The starting design is a 78-residue helical minibinder, and the modelling cannot place it on its target with any certainty. That target is the endoribonuclease YbeY from Eubacteriales. All structures and binding outcomes here are computational estimates, and none has been measured.

Target sequence: MSVFIEKVVDDVLDFDYEKIIHKVIKESLEVEEIRQPVEVSVVLTNNDEIQCLNKDYRGKDMPTDVLSFPIMDSGEIGDIKTIEEHLSADINGQVQELLLGDIVISIDKLKEQAHTYGHSIERELGFLVAHSMLHLFGYDHMEKEEEDAMQLKQNIIMEKVGLYR

Starting design: MRLSKRDQLEWRFRRIRRLFERYVPPDDEEAHEAFRRFVREVSAILAGDEPSEEDIRRFVRASKAMRELIEEARRRRR

Backbone model:
């Protein structure tokens, strides 16, 4: 597992956010039964930068809490077999990591949402990472059934990492 | 909706460029030559309409090589 974490702003997080991110990503892979080595990146930024990205890539000129940039086009939601097909296509007699994509999180929104929802910044970070990982696996919010499946899996991941406060 | 494959590759390229500029010293000629090759390859992929499966595989290999180079430069600066 290759996890690239970059905090591009000077804002202080007074806890081991890298440990939390690593643990949530690991448990997300276990819940989805993904055994292939993966690569994923996480960028911690601010509202100004994520607003620019949201405008550039989603056409929305406003901040958001997280943006996900999956590298694979599954077209099918939550289909583990589709993910496994992409792994096979990358095998050329060499060890291949599954490149999942990038996660971009606004620290400003992270702090605001933790305050608004009345829980720790650690828990909010874990939640956003878990949610984003499901998007990188191909889940989408378009249907109620899929939204319910995502919420259930997010809850399982959060319980496994023990992020309550 | 979902970002196009082209937009996903463009974002990843911009991020790799930012990491390179942050961690790779300006006087590392070998690394900068490798980065210029990476830029040329990515620019060719992004110049087309929609990246093919082969284009995506080429991008993934090139981006991994650049990340390893950047990580090695980061370790040397520690």
């Amino acid at each position: 597992m290759s996890v690239f974490i970059e905090k591009v702003v000077d804002d202080v997080l007074d806890f081991d956010y890298e440990k939390i991110i690593h643990k949530v990503i690991k448990e997300s892979l276990e819940v989805e039964e993904i055994r292939q080595p993966v690569e994923v990146s996480v960028v911690l930024t601010n509202n100004d930068e994520i607003q620019c990205l949201n405008k550039d890539y989603r056409g929305k000129d406003m901040p958001t809490d997280v943006l996900s940039f999956p590298i694979m086009d599954s077209g099918e939601i939550g289909d583990i077999k589709t993910i496994e097909e992409h792994l096979s296509a990358d095998i050329n007699g060499q060890v291949q990591e599954l490149l999942l994509g990038d996660i971009v999180i606004s620290i400003d929104k992270l702090k605001e949402q933790a305050h608004t929802y009345g829980h720790s910044i650690e828990r909010e970070l874990g939640f956003l990472v878990a949610h984003s990982m499901l998007h990188l696996f191909g889940y989408d919010h378009m249907e109620k059934e899929e939204e319910d499946a995502m919420q259930l899996k997010q809850n399982i991941i959060m319980e496994k990492v023990g992020l309550y406060r | 909706m979902r970002l196009s494959k082209r937009d996903q590759l463009e974002w990843r390229f911009r991020r790799i460029r930012r990491l390179f500029e942050r961690y790779v010293p300006p006087d590392d000629e070998e690394a900068h030559e490798a980065f210029r090759r990476f830029v040329r390859e990515v620019s060719a992929i992004l110049a087309g309409d929609e990246p093919s499966e082969e284009d995506i595989r080429r991008f993934v290999r090139a981006s991994k090589a650049m990340r390893e180079l950047i990580e090695e430069a980061r370790r040397r600066r520690r």

Each trial mutates the working design, the best binder so far, and is compared with it.

What does D7S do in the binder's first helix? It is expected to leave affinity about the same. The binder has no reliable position with either aspartate or serine, so there are no contacts to interpret, and D7 stays.

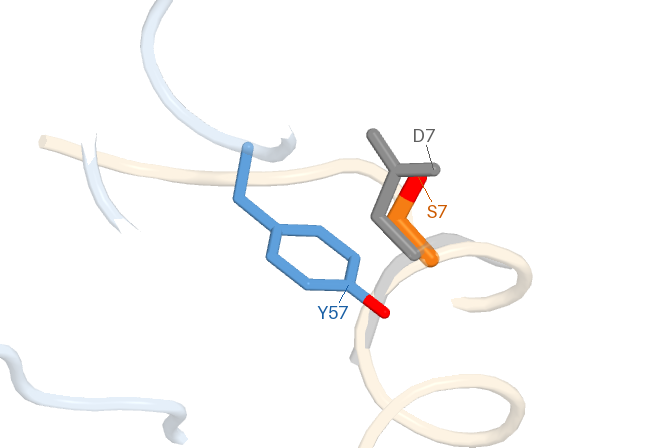
D7S near target Y57, with the old side chain in gray, the new one in orange and target residues in blue. Each close-up shows one of several predicted models, with close polar atoms joined by dashes; the discussion ignores those that don't recur across predictions.

What about the charge reversal R57E in the third helix? Again, little change in affinity is expected. The binder's placement remains uncertain, and the mutation is dropped.

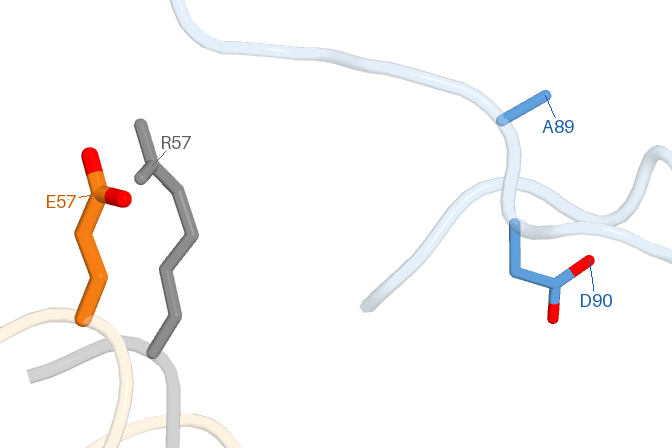
R57E with target A89 and D90.

How does R12N fare in the first helix? It is expected to reduce affinity. A long, positive side chain becomes short and neutral, but without a trustworthy pose the loss cannot be traced to a contact. R12 stays.

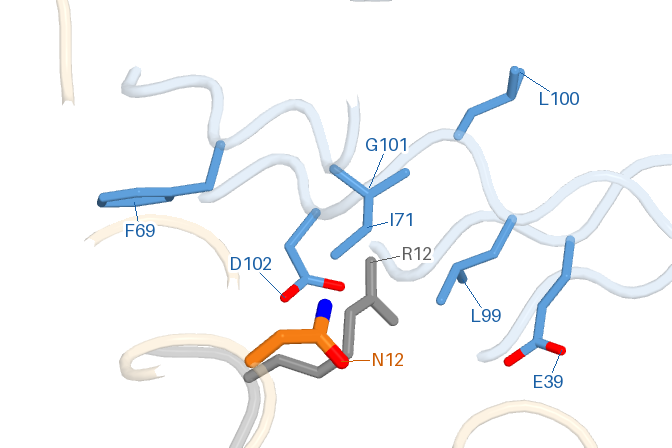
R12N with target E39, F69, I71, L99 and D102.

What happens with Q8S, in the same helix? This mutation is expected to enhance affinity. The binder now takes a defined position, with S8 resting against target F69 and hydrogen bonding to the backbone of target P70. A small polar side chain probably lets the helix approach this strand more closely than glutamine does. Q8S enters the working design.

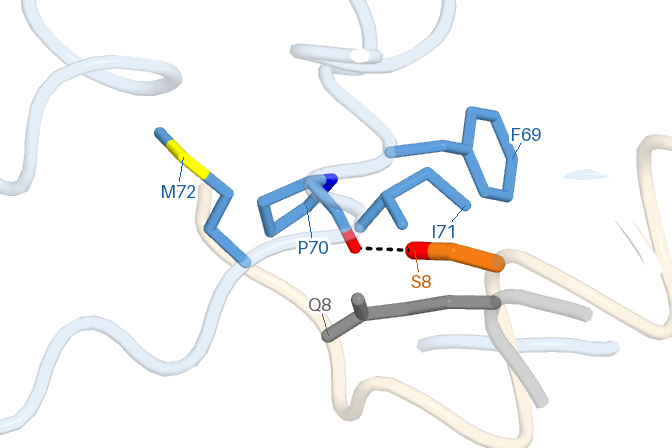
Q8S with target F69, P70, I71 and M72.

What does R57Y bring to the third helix? Expected affinity hardly moves. The arginine only grazes target L87, whereas tyrosine lies against target H86 and A89 and hydrogen bonds to the H86 backbone. Binder R14 also settles against the target's Y57. The added contacts bring no clear benefit, and the binder keeps R57.

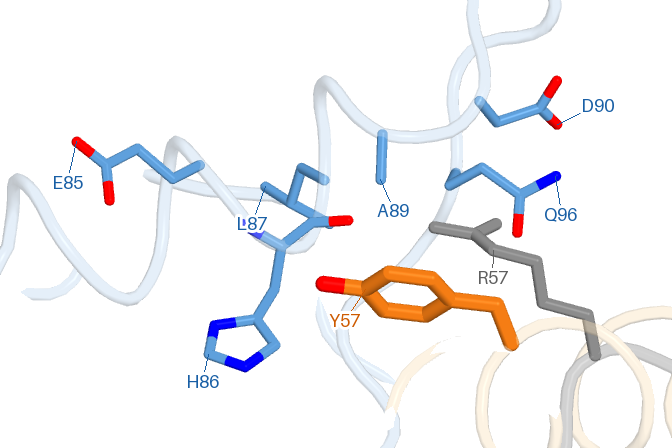
R57Y with target H86, L87 and A89.

How does the first helix take R14V? Affinity is expected to stay roughly level. Valine gives up the arginine's salt bridge to target D56 and hydrogen bond to target Y57, while binder R2 gains a hydrogen bond to the backbone of target M72. Either the lost bonds matter little or the gain offsets them. R14 is retained.

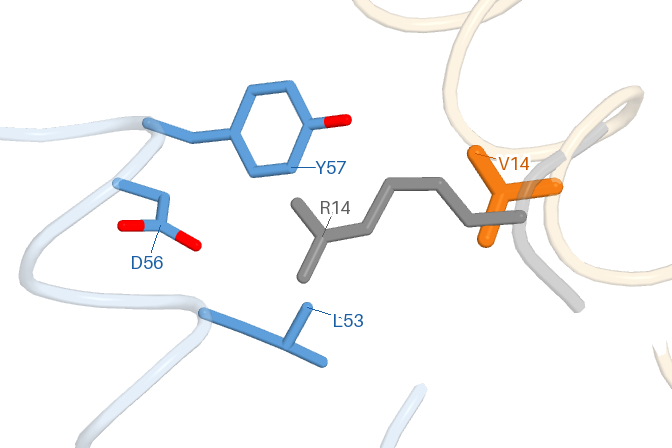
R14V with target L53, D56 and Y57.

What follows from M1L, in the binder's opening loop? No real shift in affinity is expected. Methionine leans on target R58, which leucine only brushes, and binder R2 picks up contacts with target M72 and D73. The mutation is set aside.

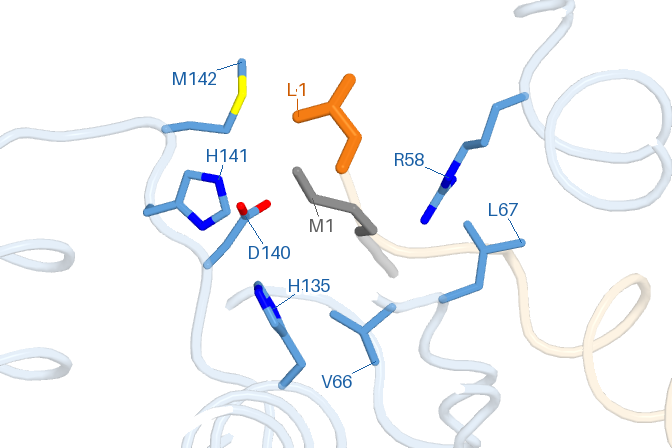
M1L with target R58, V66, L67 and D140.

And M1E, at the same position? It too is expected to have little effect on affinity. Glutamate scarcely reaches target R58 despite their opposite charges, and binder R2 again bonds to the backbone of target M72. The first side chain seems to matter little, and M1 stays.

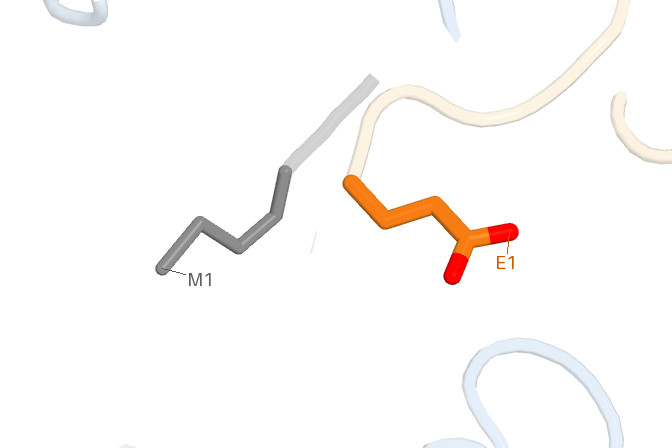
M1E, with the old binder laid onto the new pose and no target residue close enough to draw.

What comes of W11F in the first helix? Enhanced affinity is expected. Both rings nestle among target L53, Y57, F69, V104 and D102, and both residues hydrogen bond to target Y57 through their backbone. Binder R14 also comes to rest against that tyrosine. Since the partners of position 11 are unchanged, the smaller ring may simply fit this largely hydrophobic pocket better. W11F is carried forward.

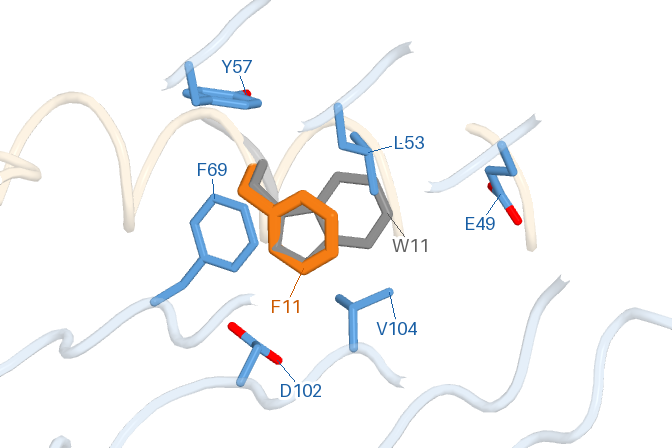
W11F with target L53, Y57, F69, D102 and V104.

What if R2P in the opening loop, S8N in the first helix and D55S in the third come together? The combination is expected to reduce affinity sharply. Positions 2 and 55 make no lasting target contact before or after. N8 bonds to the backbone of target F69 and P70 and also touches I71, but the whole binder shifts.

Binder L19 and K64 gain contacts with target E6 and E97, respectively, while binder K5 loses its salt bridge to target D73, R12 leaves target L99, and R14 no longer lies against target Y57. The larger residue at position 8 may displace the helix, but no single mutation can be blamed. All three are discarded.

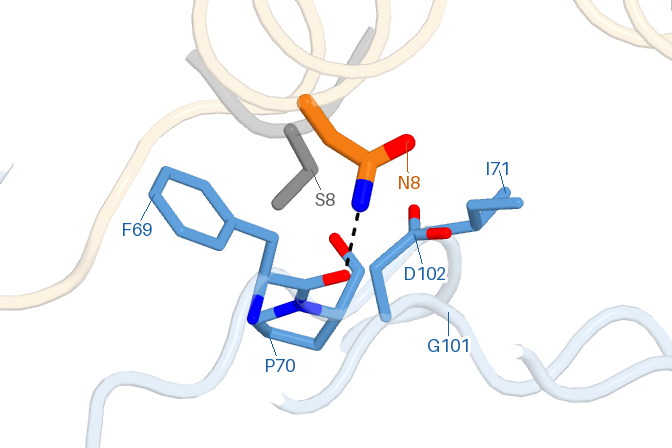
S8N with target F69, P70, I71 and D102.

How does D7E, which lengthens a first-helix side chain by one carbon, turn out? It is expected to reduce affinity. Both acids sit against target Y57, and binder M1 and R2 even gain contacts with target S68, P70 and D73. The contacts do not explain the loss, and D7 remains.

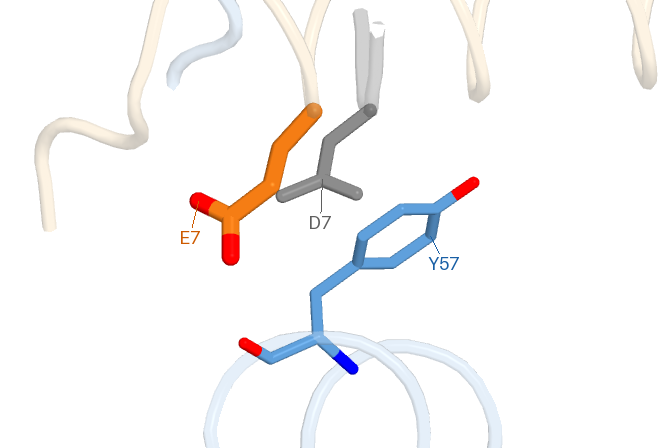
D7E with target Y57.

What is the effect of R12H in the first helix? Affinity is expected to be enhanced. Arginine forms salt bridges with target E39 and D102 and touches L99. Histidine gives up those bridges but fits against target I71, L99 and D102, hydrogen bonding to the last. Binder F11 loses its backbone hydrogen bond to target Y57. A compact ring that can both pack and bond apparently suits this mixed surface better than a long, charged chain. The working design takes R12H.

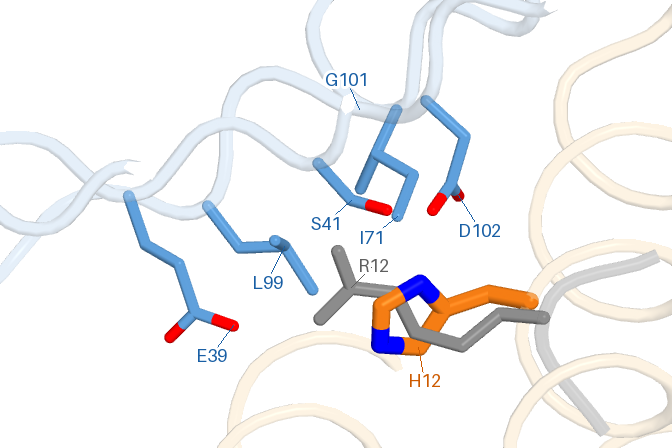
R12H with target E39, I71, L99 and D102.

Where does E10R, a charge reversal in the first helix, lead? Affinity is expected to be much as before. Glutamate hydrogen bonds to target Y57, while arginine makes only glancing contact, which suggests that the bond is dispensable. E10 stays.

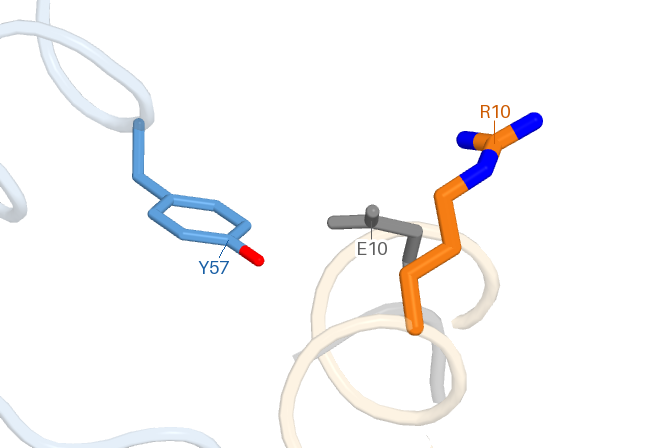
E10R with target Y57.

What about H12N? Reduced affinity is expected. Asparagine keeps the hydrogen bond to target D102 but loses the ring's contacts with target I71 and L99, and binder S8 also parts from I71. New contacts of binder L3 with target R58 and binder R67 with target E39 do not make up for it. Asparagine has now trailed both arginine and histidine, plausibly because it is too small to reach target L99. H12 is kept.

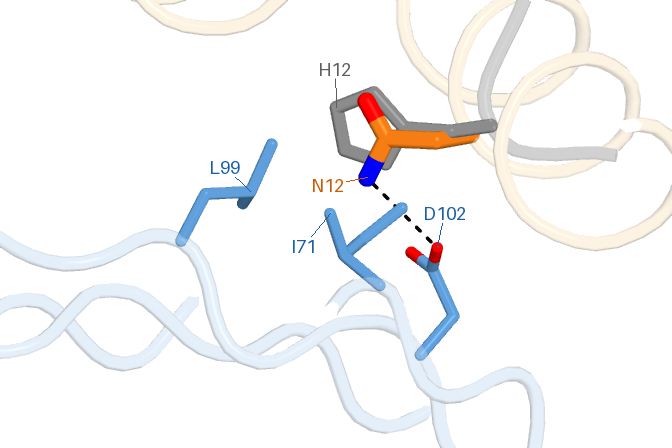
H12N with target I71, L99 and D102.

How does R74K play out in the third helix? It is expected to enhance affinity. The arginine's salt bridge to target E6 disappears, and lysine finds no steady partner in this model. Binder K5 trades salt bridges with target D73 and E76 for a hydrogen bond to the backbone of target I71. These contacts offer no clear reason for the gain. R74K joins the working design.

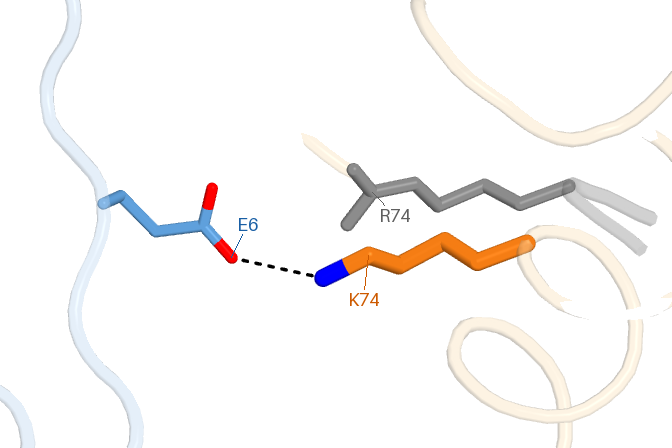
R74K with target E6.

What do M1R in the opening loop and R15H and R18F in the first helix do together? The set is expected to enhance affinity. Where M1 only skims target R58, R1 forms a backbone-to-backbone hydrogen bond with it. H15 keeps the arginine's contact with target V43 and adds E6. F18 exchanges a salt bridge to target E49 for hydrophobic contact with target V8.

Binder Y23 also meets and hydrogen bonds to target E6, and binder E10 lies against target Y57, although binder R14 loses its hydrogen bond there. Rings may cover this valine-bearing surface better than arginines, but the credit cannot be divided. All three mutations are carried forward.

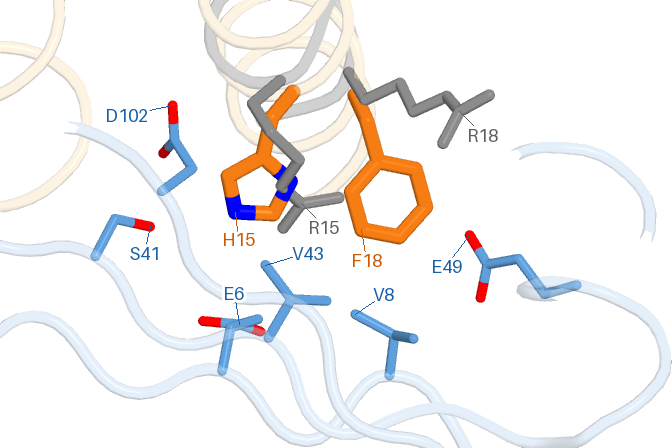
R15H and R18F with target E6, V8, V43 and E49.

What does K5R change in the first helix? Expected affinity is essentially unchanged. Arginine keeps the hydrogen bond to the backbone of target I71 and adds salt bridges to target D73 and E76, but loses lysine's packing against I71. Binder E53 also ends up near target E76, where like charges may offset the gain. K5 stays.

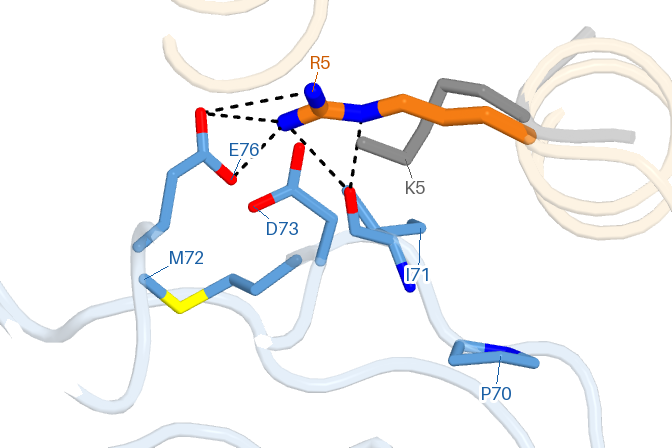
K5R with target I71, D73 and E76.

The best design overall carries M1R, Q8S, W11F, R12H, R15H, R18F and R74K. It has a confidently modelled interface and is expected to bind far better than the starting design.

Final design: RRLSKRDSLEFHFRHIRFLFERYVPPDDEEAHEAFRRFVREVSAILAGDEPSEEDIRRFVRASKAMRELIEEAKRRRR

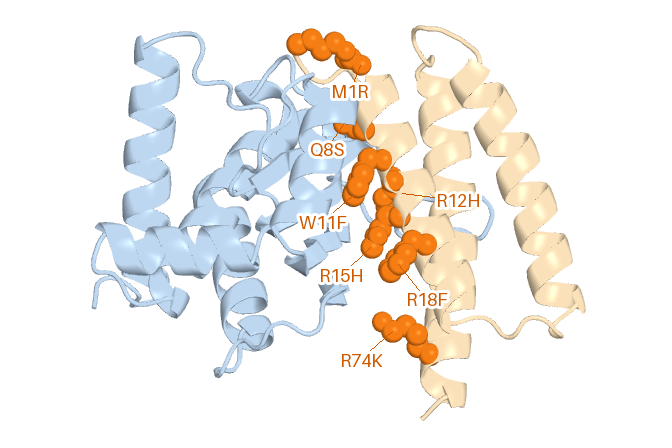
The final complex, with the target in pale blue, the binder in pale orange and side chains that differ from the start as orange spheres.

For this target, the predictions favor an interface centered on the binder's first helix. They call for a small polar residue, serine, at position 8 against target F69 and P70; phenylalanine over tryptophan at 11, in the pocket of target L53, Y57, F69 and V104; and histidine at 12, covering target I71 and L99 while bonding to D102. H15 and F18 extend the interface over target V43 and V8, though they are supported only as a group with R1.

Around this center, binder R22, K64, R67 and K74 pair with the target's acidic E6, E39 and E97 in the final model. Lysine is favored over arginine at 74, although its salt bridge appears only after further mutations. The substitutions tried alone at binder positions 1, 5, 10, 14 and 57 make little predicted difference.

The predictions argue against asparagine at 12, glutamate at 7, a return to glutamine at 8, and the combination of R2P, S8N and D55S. Extra salt bridges alone are a poor guide here, and the favored side chains seem to be those whose size and shape fit the surface.